Q: How does a nanobody hold a surface where charged side chains lie beside exposed aromatic and aliphatic ones? The site is a largely helical patch on the bacterial phosphohistidine phosphatase SixA.

The target sequence is: MKIYLMQHALAYSAEEDQERALNPEGIEQAKASARGIKKLGLSFDLVMTSPKRRAQQTAALIAEAVRYPYSDILTTEALLPNQSPEEVLEILQKESTDSHILVVSHLPYLENLARELMQGGDIHFENSGLTCFDMSGPRTAILEFHLKATQLAI

The starting nanobody is: QVQLVESGGGLVQPGGSLRLSCAASGFLFDNPKMNWVRQPPGKGLEWVSGILPQLDIETYADSVEGRFTIIRDNDKKMVYLQMTSLKTEDTAVYYCAREPTGRERYGGDSFEVEGQGTQVTVSS

In silico complex, binder last:
């Protein structure tokens, strides 16, 4: 089982847009990351996102590139910025051991989930990057790669 | 009964413009991503553009970005494709399509085509 973590792409501030949608740079960033994911030959059996507009937009742009149906994207409050990793870890336990799972979320959520999976340490996430963990146990994983959006675009 | 009816195609010179229309019925129009796909002569389907129901995101194939605009009218259950700066390579039958069925690992060609399409021919 592999879990792929992505911080949503660049978004407007709350002062610029109350919904905090992706800004024009963020849309291009997510499209570039999506092209990189397709070029790497990645695909997903489950795409999960928080209900925040910026996360949903990011997940939809990635799903487009890999032909994951928009209507199959799982939106869950369990991926909101301040949620515990516990609920997502329970969801992962119900998936097939062959599953590839994309999680689009926020800081500090992704930092907390990565720390749980690695049993310590810190990963610095950047907008629209991709971090892959290969699951080694129910709550533990080995970091396989950690790529910035600019590195995906190459 | 799902129905997608494409219209607005025709013969146009290079550099010209057309607006395609897609009338949808028989499904919850608010749920699926809506797309334009095209079939050039002697080729398979290729994706042209997509529009998400609730996220205000339009996406385009590299070959049409900056020239084509997709528009969704949820009240009228319509999707449009405004085409400008048309090229001979844009010649194809154009279909509107709902989002892909299943989780397919190939990009481009797995859309369910449900209408008859509309012919666009770009020729001098």

A: It has to cover the nonpolar groups while giving nearby polar groups partners or access to water. All structures and binding outcomes here are computed predictions, not experimental measurements. Numbering runs sequentially along each chain, not by an antibody scheme.

Q: What does L55→Y + R105→L do to the starting binder?

A: Binder L55 rests against target Q56, Q57 and Y70, and its backbone hydrogen-bonds to R53 and Q57. Binder R105 hydrogen-bonds to target S43. The variant ranks worse, so the start remains the baseline. No reliable pose emerges, and the pair alone cannot show which mutation is responsible.

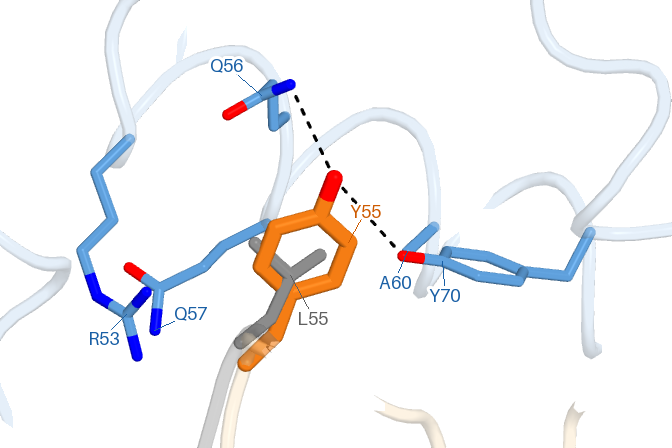
L55→Y near target R53, Q56, Q57, A60 and Y70, with the old side chain gray, the new one orange and target residues blue. Dashes in these pictures mark polar contacts in a single prediction; the text follows the consensus of the predictions, so the two can differ.

Q: And L55→Y alone?

A: This replaces the same leucine against target Q56, Q57 and Y70, leaving binder R105 intact. It is predicted to be deleterious and is dropped. The binder's placement is uncertain, but a plausible reading is that tyrosine is too bulky for the space leucine fills.

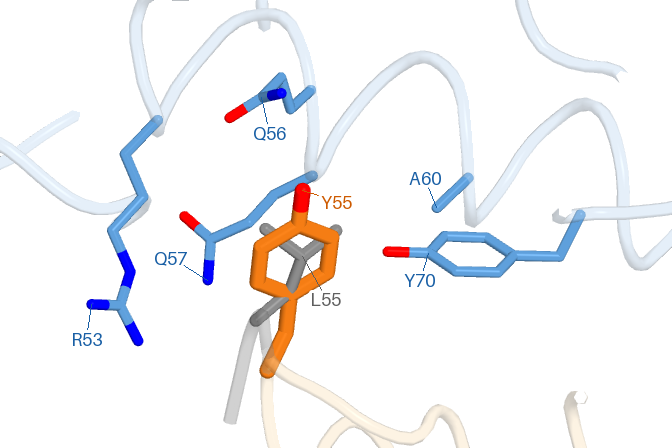
L55→Y with target R53, Q56, Q57, A60 and Y70.

Q: How does T59→R fare?

A: Binder T59 just grazes target L61 and E64. The variant is inferior by the score, so threonine stays. Arginine might in principle pair with E64, but no dependable structure supports that. Its length may be hard to accommodate here.

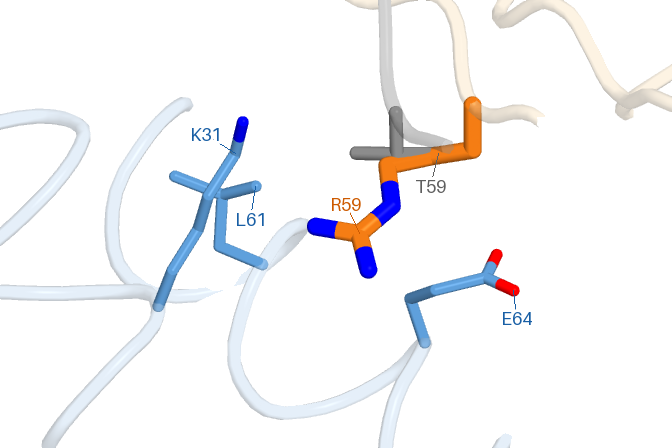
T59→R with target K31, L61 and E64.

Q: What about P100→K?

A: Binder P100 makes only marginal contact with target P69. The mutation is a predicted gain and enters the baseline. Lysine merely brushes target S71, so its direct contacts explain little. Replacing a rigid proline may let the loop settle differently.

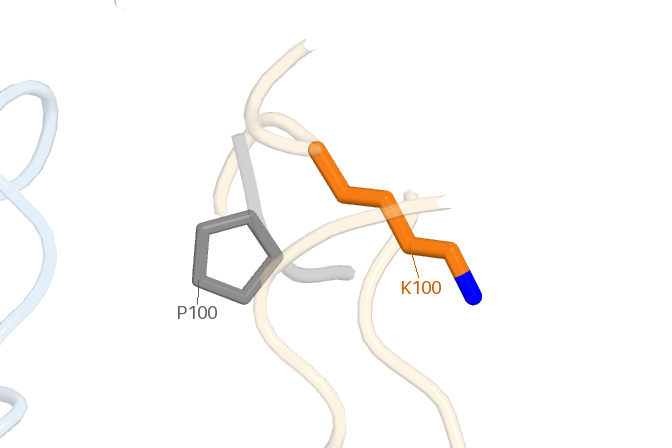
P100→K, with the old binder laid onto the new pose and no target residue close enough to draw.

Q: With K100 in place, what does L55→Y + R105→L do?

A: Binder L55 lies against target Q56 and Y70, with its backbone bonded to R53 and Q57. Binder R105 now leans on target P69 and forms a salt bridge with D72. The variant ranks far worse and is set aside, with no trustworthy pose. Leucine cannot form that bridge, which may add to the cost of tyrosine, though its share is not isolated.

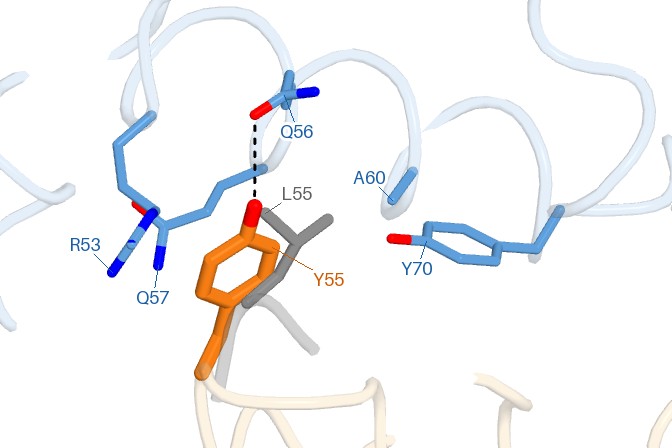
L55→Y, one of the paired mutations, with target R53, Q56, Q57, A60 and Y70.

Q: What happens with Q54→K?

A: In this baseline, binder Q54 has only glancing contact with target Y70. Lysine is expected to enhance affinity and is carried forward. It touches Y70 just as lightly, so the contacts leave the gain unexplained.

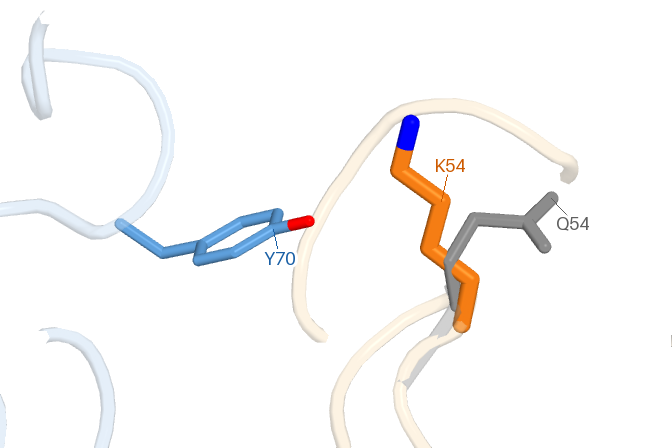
Q54→K beside target Y70.

Q: And K54→F + T59→R?

A: Binder K54 skims target Y70, while binder T59 now sits against target E64. The pair brings a large predicted loss, and the baseline stands. The complex is too uncertain to read new contacts. T59→R is unfavorable alone in an earlier background, so the loss cannot be assigned to phenylalanine.

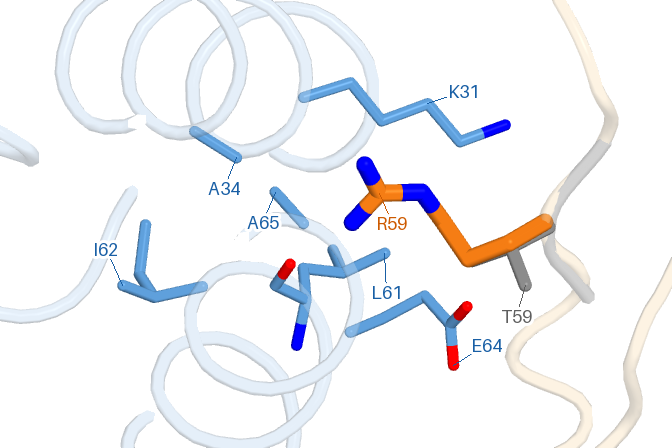
T59→R, with the variant laid onto the earlier design's pose, among target K31, A34, L61, I62, E64 and A65.

Q: What does E99→L change?

A: Binder E99 lies against target P69 and Y70 and hydrogen-bonds to the backbone of Y70 and S71. Leucine is expected to reduce affinity sharply, so glutamate is kept. No clear binding arrangement is predicted. A leucine side chain offers nonpolar surface but cannot accept hydrogen bonds, which suggests that a polar grip on the target backbone matters.

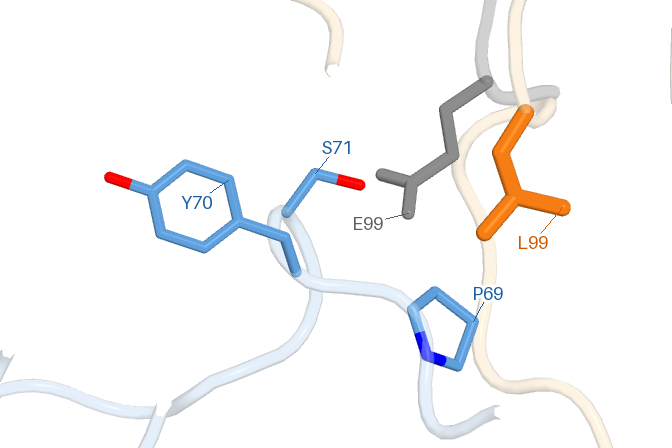
E99→L with target P69, Y70 and S71.

Q: How does L55→Y do alongside K54 and K100?

A: Here binder L55 nestles against target Q56, Q57 and Y70, with the same backbone bonds to R53 and Q57. The variant is far inferior by the score and is discarded. Again there is no credible pose, so the two lysines apparently do nothing to make room for the ring.

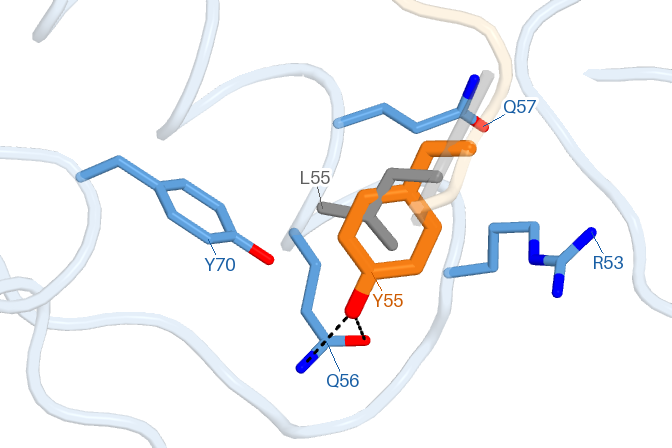
L55→Y with target R53, Q56, Q57 and Y70.

Q: What about K100→S?

A: Binder K100 scarcely reaches target S71. Serine ranks worse, and lysine remains. The new residue makes only faint contact with target P69. Since serine also lifts proline's constraint, loop freedom alone seems not to explain lysine's advantage. Length or positive charge may contribute, though the contacts do not show how.

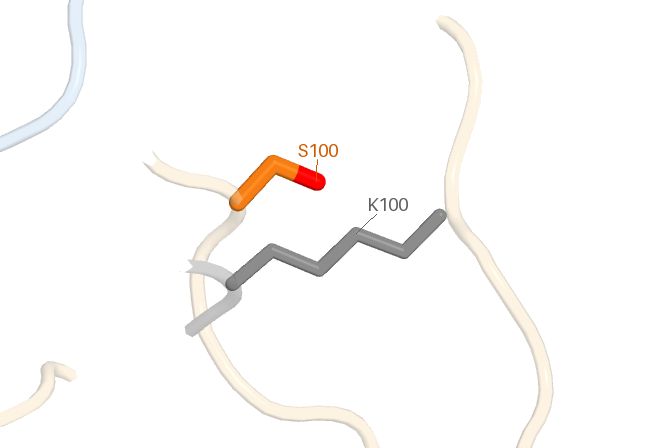
K100→S, with no target residue near enough to draw.

Q: How does L52→I compare?

A: Binder L52 presses against target Y70. The mutation is predicted to be beneficial and joins the baseline. Isoleucine keeps that contact while its neighbors adjust: binder K33 now meets Y70, binder P53 leaves it, and the backbone of binder K54 hydrogen-bonds to target R53. Branching closer to the backbone may seat the loop better around the tyrosine.

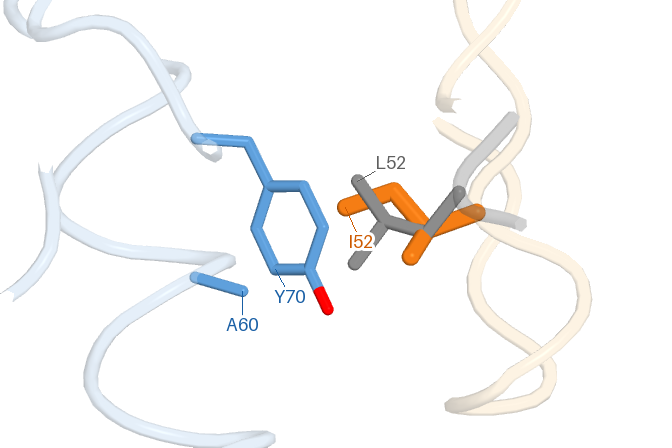
L52→I with target A60 and Y70.

Q: And G102→A?

A: Binder G102 hydrogen-bonds through its backbone to target D72. The change is predicted to be neutral, and the baseline keeps glycine. Alanine makes the same bond, so its methyl group seems to be tolerated without adding anything useful.

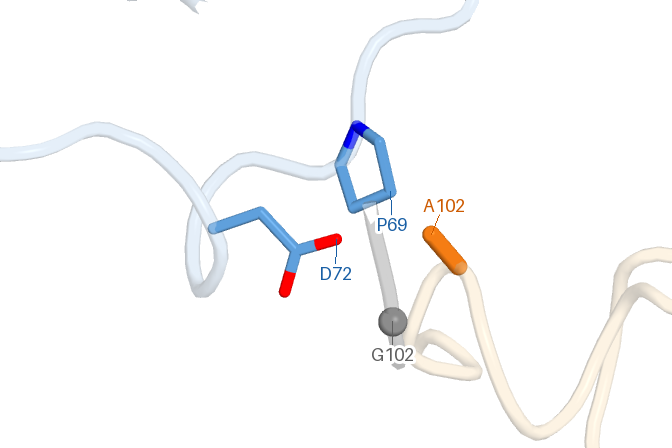
G102→A with target P69 and D72.

Q: What comes of M34→L + D56→T?

A: Binder M34 has no consistent contact with the target, while binder D56 forms a salt bridge with target R53. This variant is superior by the score and becomes the baseline. L34 likewise stays out of steady contact, T56 hydrogen-bonds to R53, and binder P32 gains contact with target Y70. A neutral partner apparently suffices for that arginine. The benefit could come from threonine or from altered internal packing around L34, and the two are not separated.

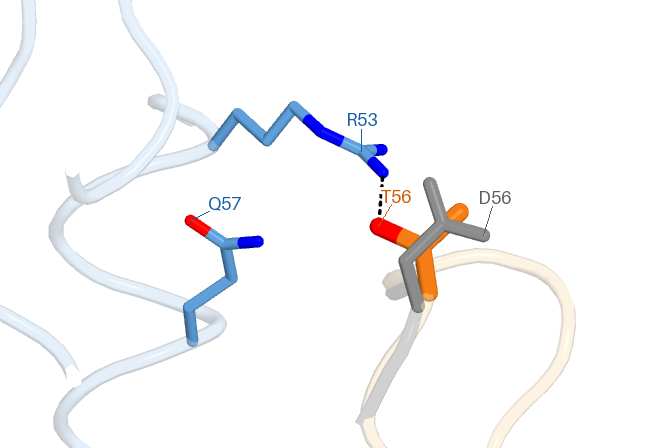
D56→T with target R53 and Q57.

Q: What does I52→G do?

A: Binder I52 sits against target Y70. Glycine is predicted to be strongly deleterious, so isoleucine is retained. The variant has no well-defined pose. Removing the side chain probably takes away nonpolar support for the ring and may also loosen the loop.

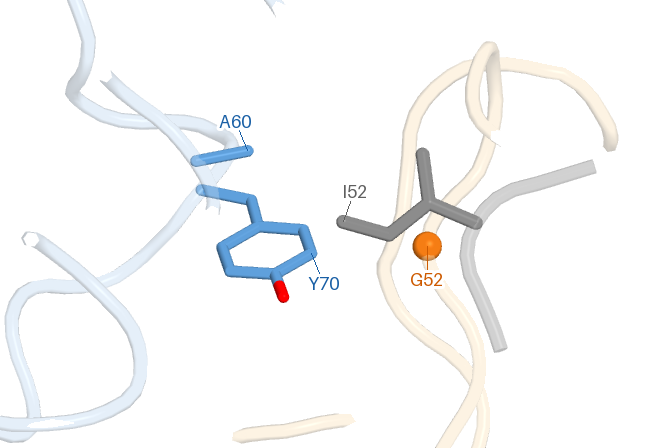
I52→G with target A60 and Y70.

Q: And L55→Q?

A: Binder L55 still contacts target Q56, Q57 and Y70, with backbone bonds to R53 and Q57. The result is a large predicted loss, and leucine stays. Glutamine touches and hydrogen-bonds to R53 and Q57, but no longer rests on Q56 or Y70, and the binder shifts. Binder I52 gains contact with target A60 and L61, and binder K33 settles against target E64. Meanwhile binder P32 leaves Y70, binder T56 loses its bond to R53, and binder E65 loses a salt bridge with target K31. The new polar contacts seem a poor substitute for leucine's nonpolar fit.

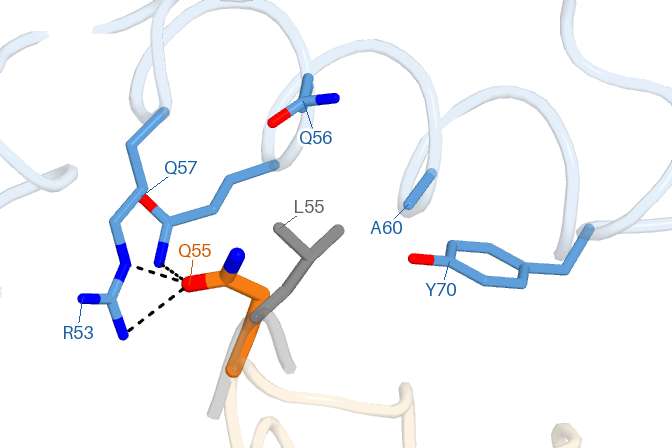
L55→Q with target R53, Q56, Q57, A60 and Y70.

Q: Which design ranks best overall?

A: The one carrying M34→L + L52→I + Q54→K + D56→T + P100→K. It ranks far better than the start, and its interface is predicted with confidence.

Its sequence is: QVQLVESGGGLVQPGGSLRLSCAASGFLFDNPKLNWVRQPPGKGLEWVSGIIPKLTIETYADSVEGRFTIIRDNDKKMVYLQMTSLKTEDTAVYYCAREKTGRERYGGDSFEVEGQGTQVTVSS

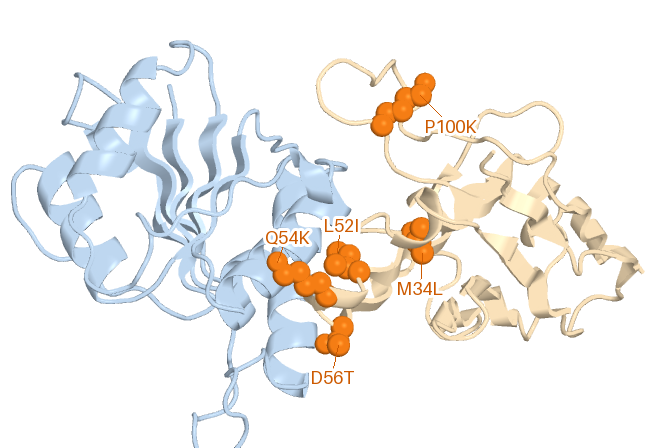
The whole final complex, with the target pale blue, the binder pale orange and side chains that differ from the start as orange spheres.

Q: So what does this target want from a binder?

A: The predictions favor close aliphatic packing around target Y70 and the neighboring helix. Binder P32, K33, I52 and L55 surround the tyrosine, while binder I57 covers target Q57 and L61. Shape matters: isoleucine is preferred to leucine or glycine at 52, and leucine to tyrosine or glutamine at 55.

Around that patch, they favor well-placed polar groups, notably binder E99 bonding to the backbone of target Y70, despite the like charge of target E64 nearby. In the modelled complex, binder K33 and E65 form salt bridges with target E64 and K31, respectively. Binder T56 and the K54 backbone engage target R53, and binder R105 and the G102 backbone hold the target stretch from R67 to D72. Lysine is favored at binder 54 and 100, for reasons the contacts leave open.

The predictions argue against an aromatic or polar replacement for binder L55, removing the side chain at 52, a nonpolar replacement for E99, and a long arginine where the small T59 meets target E64.